Designing a minibinder against sirohydrochlorin cobaltochelatase

The starting design is a helical minibinder of 81 residues that rests its second and third helices against sirohydrochlorin cobaltochelatase from a Candidatus Lokiarchaeota archaeon. All structures and binding effects here are computed estimates, and only experiments could confirm them.

Target sequence: MKIVIVLAMHGMPPNDFPQKETLDYFMLHSRLENMPGPPSPKMQQQYAELDSKMRNWPRTKENDQYYLTSNEIATVLSNQTSHKVVVGFNEFCSPSLDEAFEEALQLNPDKIIVVTPMMTQGGEHSEKDIPEAIERAKKKNPNIKFSYVWPFDISKIAVFLAEQIKEYY

Starting binder: SEREERQELEERIRDAMRELEELFERLSREGKLSEEDREEFESPRDFFEYYMRFGGWYMSIRLMELFLDFLREILDDFRKR

The two are predicted to dock like this:
């Protein structure tokens, strides 16, 4: 059985993105989520252009540590599981979740296992965005098995946190 | 301190939004706002509401300053009508 792991991260804006465009991006994002009717074609294009620019912005340790740490987690996870890990970002950064699934599928897996370090139940990313991306990928690939590591066992989360705390006694 | 600076900016943004809402309501009743003017108010209003609920953890002080400047430009325009 060939398994590919998709590590689903939220993503962060890079801290050196032009400040005016950062403001414009967030105002458009909020407007699109809250406006009562469909957005105009102009508004959609403006958002798409800023979103693309932000997602494709070069990431470095200085401007986006979250990106670098996401890839470090993926490398360590791949070594510990002996499976290929593909990283995907819900917002702000490439590859998107959809792009990560496309990349994973190109490796011809029998099964894709999706995991996120955002372990707390009740969050929109873990309980809406990731499941929706999985459903989109399933619809396009009905012969591939998908598993989402969710929900986490609270006792196991606490064991992990307790081990980390020991270094601060 | 950064915490004090952030708190002061938040208060100034709240005050600016409150005045802008009052002007928007008055000018709307008086028929002095185009559809474009309404969009120019509703976009920052929606962002402000999002920020107050969810957004504080990724808003830099500089981004807050830019938003306050943006609100003040709209305020200056609406005050002249």
């Amino acid at each position: 059985m060939k398994i590919v792991i998709v590590l689903a991260m939220h993503g962060m804006p890079p801290n050196d993105f032009p400040q005016k465009e950062t403001l414009d991006y967030f105002m458009l994002h909020s407007r699109l989520e809250n406006m009562p009717g469909p957005p105009s074609p102009k508004m959609q294009q403006q958002y798409a252009e800023l979103d693309s620019k932000m997602r494709n912005w070069p990431r470095t340790k200085e401007n986006d540590q979250y990106y670098l740490t996401s890839n470090e987690i993926a490398t360590v996870l791949s070594n510990q599981t002996s499976h290929k890990v593909v990283v995907g970002f819900n917002e702000f950064c490439s590859p998107s979740l959809d792009e990560a699934f496309e990349e994973a599928l190109q490796l011809n897996p029998d099964k894709i296992i999706v995991v996120t370090p955002m372990m707390t139940q009740g969050g929109e990313h873990s309980e809406k965005d990731i499941p929706e991306a999985i459903e989109r990928a399933k619809k396009k690939n009905p012969n591939i098995k998908f598993s989402y590591v969710w929900p986490f066992d609270i006792s196991k989360i606490a064991v992990f946190l307790a081990e980390q705390i020991k270094e601060y006694y | 301190s950064e915490r004090e600076e952030r708190q002061e900016l938040e208060e100034r943004i709240r005050d600016a939004m409150r005045e802008l809402e009052e002007l928007f309501e008055r000018l709307s009743r008086e028929g002095k706002l185009s559809e474009e003017d309404r969009e120019e108010f509703e976009s920052p209003r929606d962002f402000f509401e999002y920020y107050m609920r969810f957004g504080g953890w990724y808003m830099s002080i500089r981004l807050m300053e830019l938003f306050l400047d943006f609100l003040r430009e709209i305020l200056d325009d609406f005050r002249k009508r």

The binder covers a mostly helical patch of the target. From its second helix, F47 lies against the target's L23, F26 and M27, while E39, E42 and D46 form salt bridges with the target's R31. The binder's R45 sits near that same arginine, positive beside positive. From the third helix, R62 and L66 touch the target's Q19, L63 meets T22 and L23, F67 covers L23 and M27, and F70 rests on M27.

Each step makes one or more mutations in the template, meaning the best design so far, and is judged against it. The starting design is the first template.

1. How does E39K affect the bound state? It is predicted to be greatly destabilised, and the template stays as it is. The binder's E39 forms a salt bridge with the target's R31, but with lysine there the binder finds no reliable placement. Reversing the charge probably turns an attraction into a repulsion, in a region where the binder's R45 already brings positive charge close.

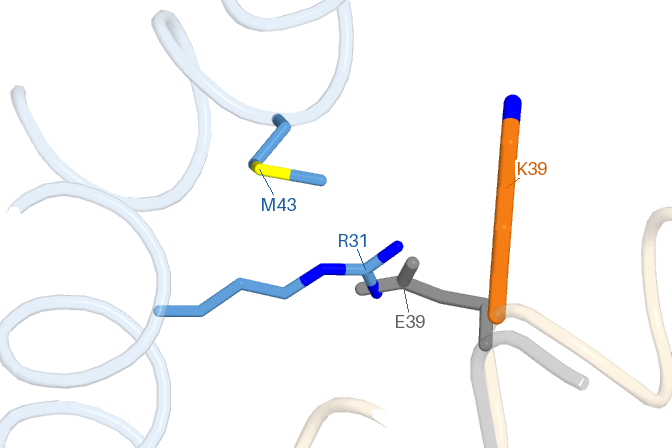
E39K beside the target's R31 and M43, with the old side chain in gray, the new one in orange and target residues in blue. In every panel, a dashed line is a polar contact in that particular model; some don't hold up in repeat predictions, and the text doesn't count them.

2. Is the E42Y variant worth pursuing for binding? Yes, it is predicted to bind better, and it becomes the template. The glutamate on the second helix both touches the target's R31 and pairs with its charge, and tyrosine keeps only the touch. An aromatic ring can lie favorably against an arginine side chain, which may outweigh the lost salt bridge while the binder's E39 and D46 still supply negative charge.

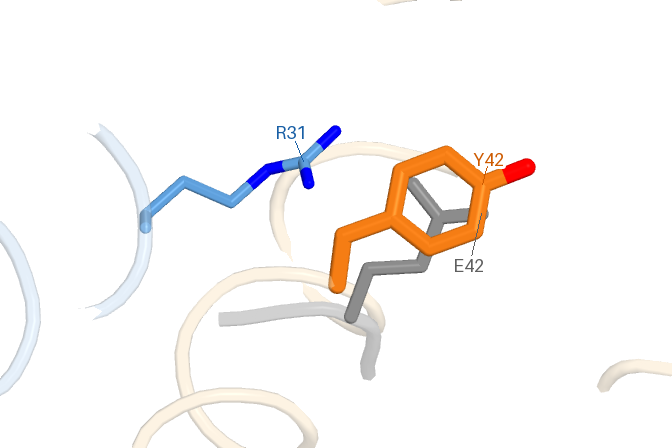
E42Y shown with the target's R31.

3. Will E39M let the binder engage the target more strongly? No, engagement is predicted to be far weaker, so the template is kept. E39 pairs with the target's R31 and touches the target's M43, whereas methionine lies against N34 and M35 in a shifted pose. The binder's Y50 and W57 reach the target's F26 and M12, but Y42, R45 and the D46 salt bridge all lose their contact with R31. Together with step 1, this suggests that the negative charge at 39 helps hold the second helix in register.

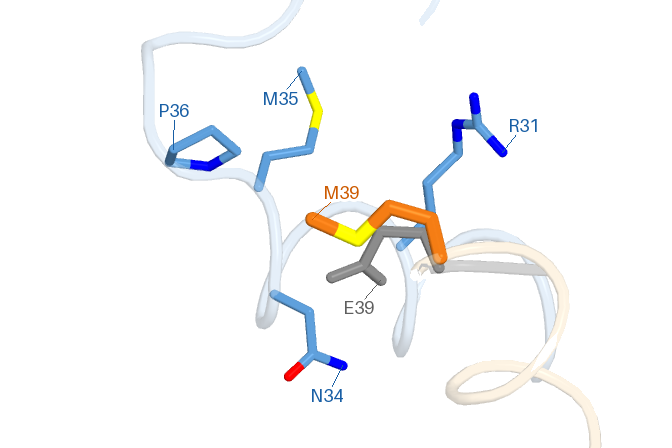
E39M near the target's R31, N34, M35 and P36, with the old binder laid onto the new pose.

4. What does F67I do to the bound state? The model predicts a large destabilisation, and the mutation is dropped. F67, on the third helix, covers the target's L23 and M27, while the isoleucine variant has no convincing docked position. Isoleucine is also hydrophobic, but it is smaller and branches near the backbone, so it probably cannot cover this surface as a flat ring does.

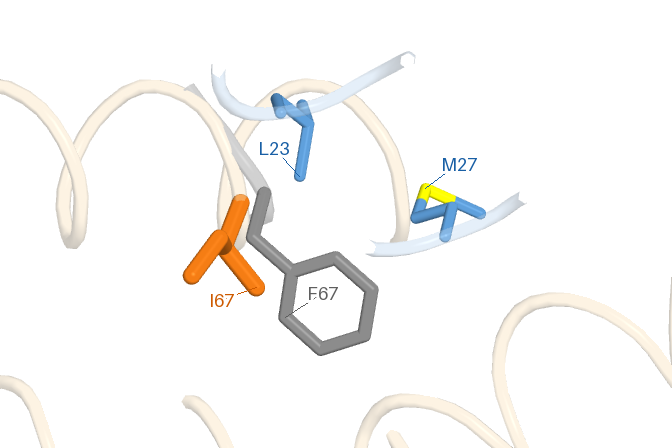
F67I shown with the target's L23 and M27.

5. Does D46Q+F47V merit pursuing for binding? No, predicted binding is far worse, and the template is unchanged. In the template, D46 touches the target's S30 and bridges to R31, and F47 spans L23, F26 and M27. With both replaced, no trustworthy complex emerges. Glutamine removes a charge and valine removes much of a hydrophobic side chain, so either could be responsible, and this step cannot separate them.

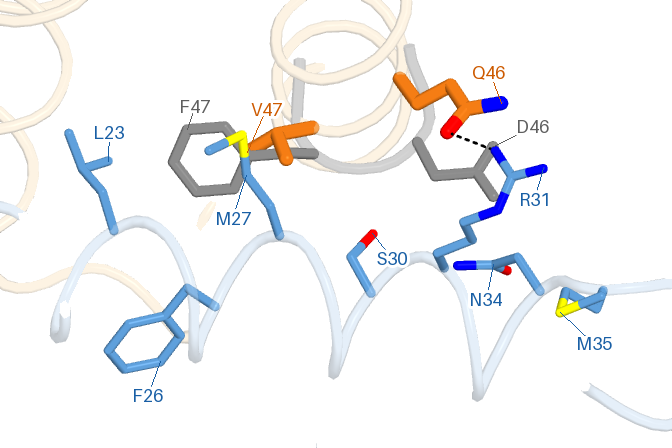
D46Q+F47V with the target's L23, F26, M27, S30 and R31.

6. Will F47W give the binder a stronger hold on the target? No, the computed hold is weaker, and F47 stays. Phenylalanine reaches the target's L23, F26 and M27, while tryptophan keeps F26 and M27 but loses L23. The larger ring system seems to fit less well among these side chains, so extra hydrophobic bulk need not mean better packing.

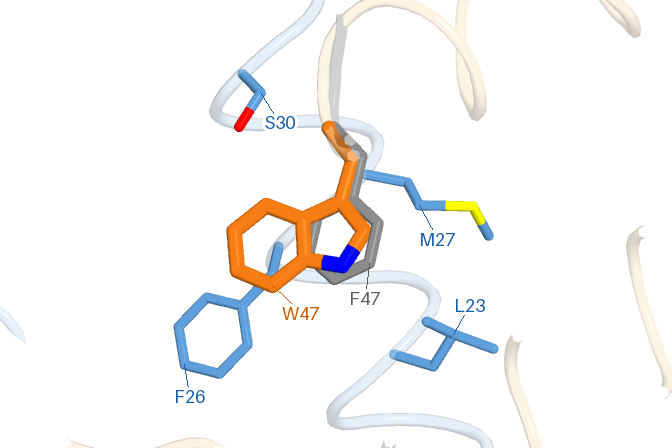
F47W among the target's L23, F26, M27 and S30.

7. How would you characterise the impact of D46S on the bound state? It is destabilised in the prediction, so the template keeps its aspartate. Serine still touches the target's S30 and R31, but it cannot form the salt bridge with R31. The binder's R45 also ceases to sit close to that arginine, yet any relief from repulsion appears too small to repay the lost charge pair.

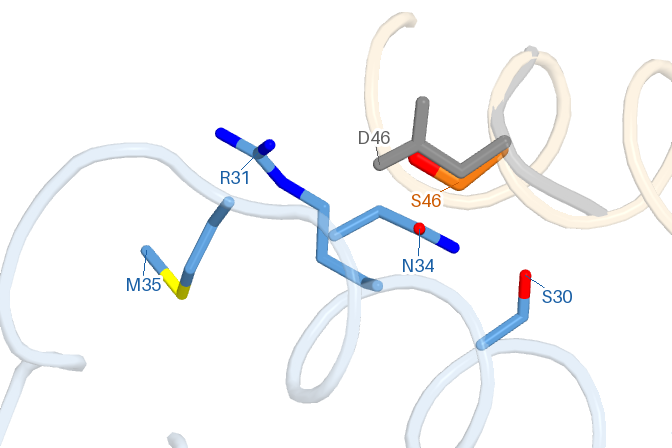
D46S near the target's S30, R31, N34 and M35.

8. Is L63P worth pursuing for binding? Not for binding, which is predicted to be about the same, so L63 remains. Leucine touches the target's T22 and L23, and proline touches Q19 and T22. Elsewhere, the binder's P44 picks up the target's M27, and its Y58 and M59 pick up F26, which may offset the loss at L23. Proline usually disrupts helices, but position 63 lies near the start of the third helix, where it is more easily accommodated.

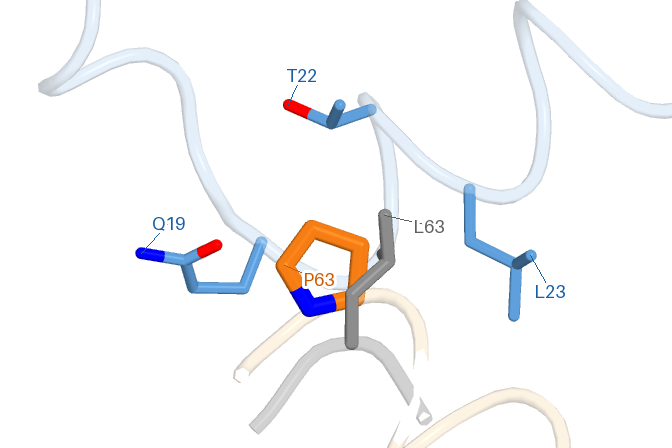
L63P beside the target's Q19, T22 and L23.

9. Does F67Q let the binder engage the target more strongly? No, far less strongly according to the model, and the template stands. The ring that covers the target's L23 and M27 gives way to a polar amide, and the binder no longer settles into a dependable pose. Glutamine is a poor partner for these greasy side chains. Since isoleucine also fares badly, the position seems to need phenylalanine's size and shape as well as its hydrophobicity.

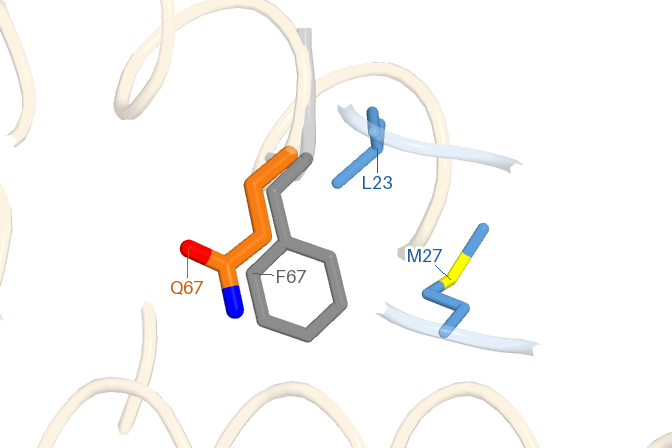
F67Q with the target's L23 and M27, the variant laid onto the earlier design's pose.

10. What effect does S43M have on the bound state? It is predicted to be stabilised, and S43M joins E42Y in the template. The binder's S43, on the second helix, only grazes the target's M27 and R31, whereas methionine settles against M27 and L28. The binder's L66 also gains contact with the target's K20. A long, flexible, nonpolar side chain plausibly fills space that serine leaves open, extending the hydrophobic interface.

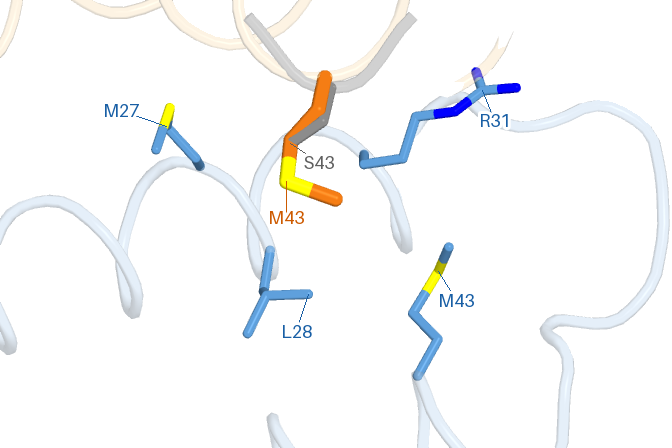
The binder's S43M with the target's M27, L28, R31 and M43.

11. Is the D46Y+Y51F variant worth taking further for binding? No, it is expected to bind far worse and is set aside. Tyrosine at 46 keeps contact with the target's S30 and R31 and adds N34, but the salt bridge is gone. The binder's R45 is no longer near R31, and its L63 loses the target's T22. Position 51 has no lasting target contact with either ring. Step 7 makes the lost charge the likelier cause, though the two mutations are not separated here.

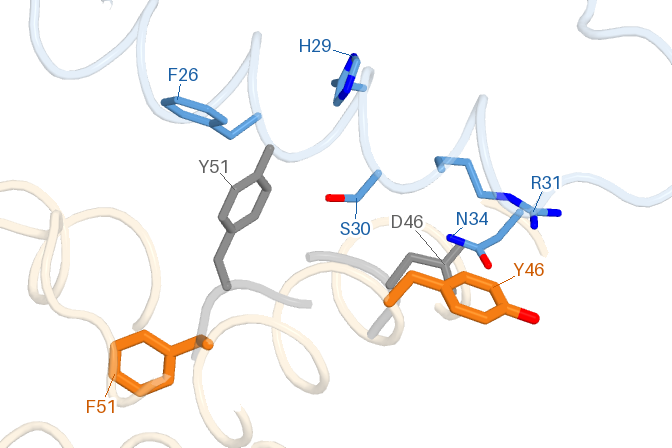
D46Y+Y51F with the target's F26, H29, S30, R31 and N34.

12. Will Y50F+R62K make the binder engage more strongly? No, predicted engagement is about as strong, and neither mutation is adopted. Position 50 only brushes the target's S30 with or without its hydroxyl, and lysine at 62 lies against Q19 as arginine does. The binder's S60 loses a hydrogen bond to the target's Q19, and L66 loses K20, at little apparent net cost. Both swaps are conservative, which fits the outcome.

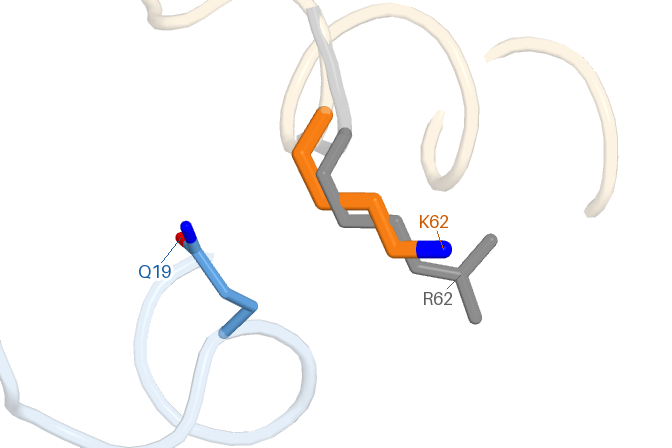
R62K beside the target's Q19.

13. How does D46S affect the bound state now that the template carries S43M? The prediction is again a destabilisation, and D46 stays. Aspartate touches the target's S30 and R31 and bridges to the latter, while serine now reaches only S30. The binder's R45 loses its closeness to R31, and L66 its contact with K20. The added packing at 43 does not seem to make the charge at 46 dispensable.

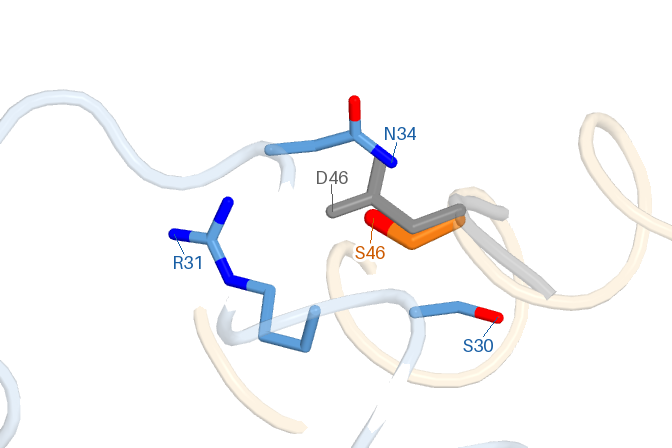
D46S with the target's S30, R31 and N34.

14. Is P44E worth pursuing for binding? No, computed binding is worse, so the template keeps its proline. P44, on the second helix, hardly reaches the target's M27, while glutamate lies against it. The binder's E39 and W57 gain the target's M43 and M12, and L66 loses K20. These contacts do not clearly explain the decline, though placing a charge against a nonpolar methionine may be costly.

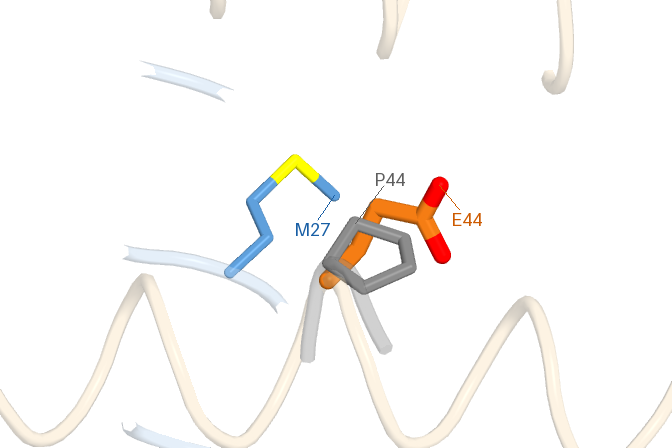
P44E next to the target's M27.

15. Can Y51R help the binder engage the target more strongly? No, the model has it engaging about as strongly, and the template is retained. Neither tyrosine nor arginine at this second-helix position keeps a consistent contact with the target, which probably explains why so large a chemical change matters so little. The binder's L66 loses the target's K20, again with little apparent consequence.

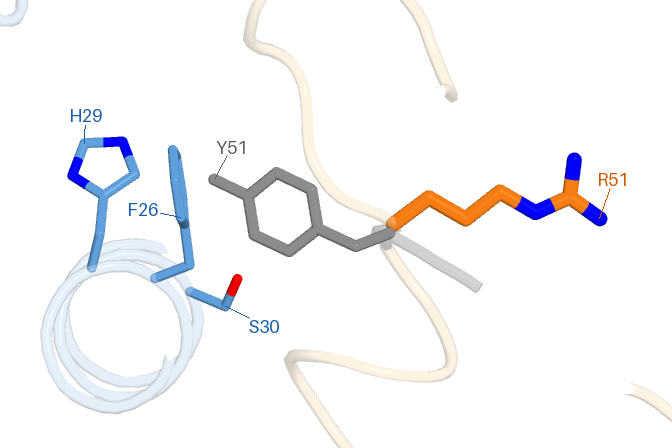
Y51R shown with the target's F26, H29 and S30.

16. What is the impact of Y50F+L63V on the bound state? It is predicted to be stabilised, and both mutations enter the template. Y50 only skims the target's S30, whereas F50 now rests against F26. Valine at 63 keeps leucine's contacts with the target's T22 and L23 and adds Q19. The shorter side chain may let the binder sit closer and bring the two rings together. Y50F makes no such contact in step 12, but neither mutation is tested alone, so the gain belongs to the pair.

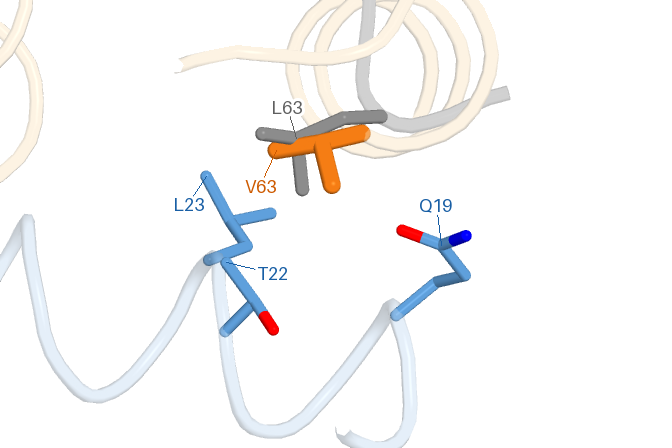
L63V with the target's Q19, T22 and L23.

The best design overall is the one from step 16, carrying E42Y+S43M+Y50F+L63V. It is predicted to bind far better than the start, and its interface is modelled with confidence.

Final binder: SEREERQELEERIRDAMRELEELFERLSREGKLSEEDREEFYMPRDFFEFYMRFGGWYMSIRVMELFLDFLREILDDFRKR

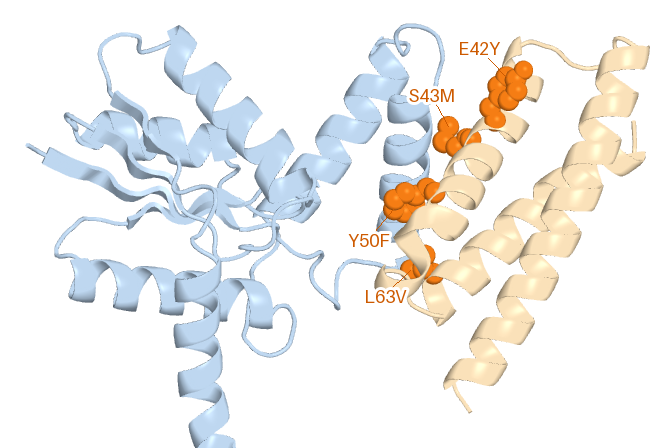
The whole final complex, with the target in pale blue, the binder in pale orange and the side chains that differ from the start as orange spheres.

The predictions favor a binder that covers the target's hydrophobic L23, F26, M27 and L28 while presenting negative charge to R31. On the hydrophobic side, they favor phenylalanine at binder positions 47 and 67 and methionine at 43, with F70 alongside on the target's M27. F50 and V63 are favored as a pair, reaching the target's F26 and its Q19, T22 and L23 respectively. Around the target's R31, they favor glutamate at binder position 39, aspartate at 46 and tyrosine at 42.

The changes to avoid, on these predictions, are removing or reversing the charge at 39, removing it at 46, replacing F67 with a smaller or polar side chain, enlarging F47 to tryptophan and putting glutamate at 44. Binder positions 51, 62 and 63 appear more forgiving, within the few substitutions tried.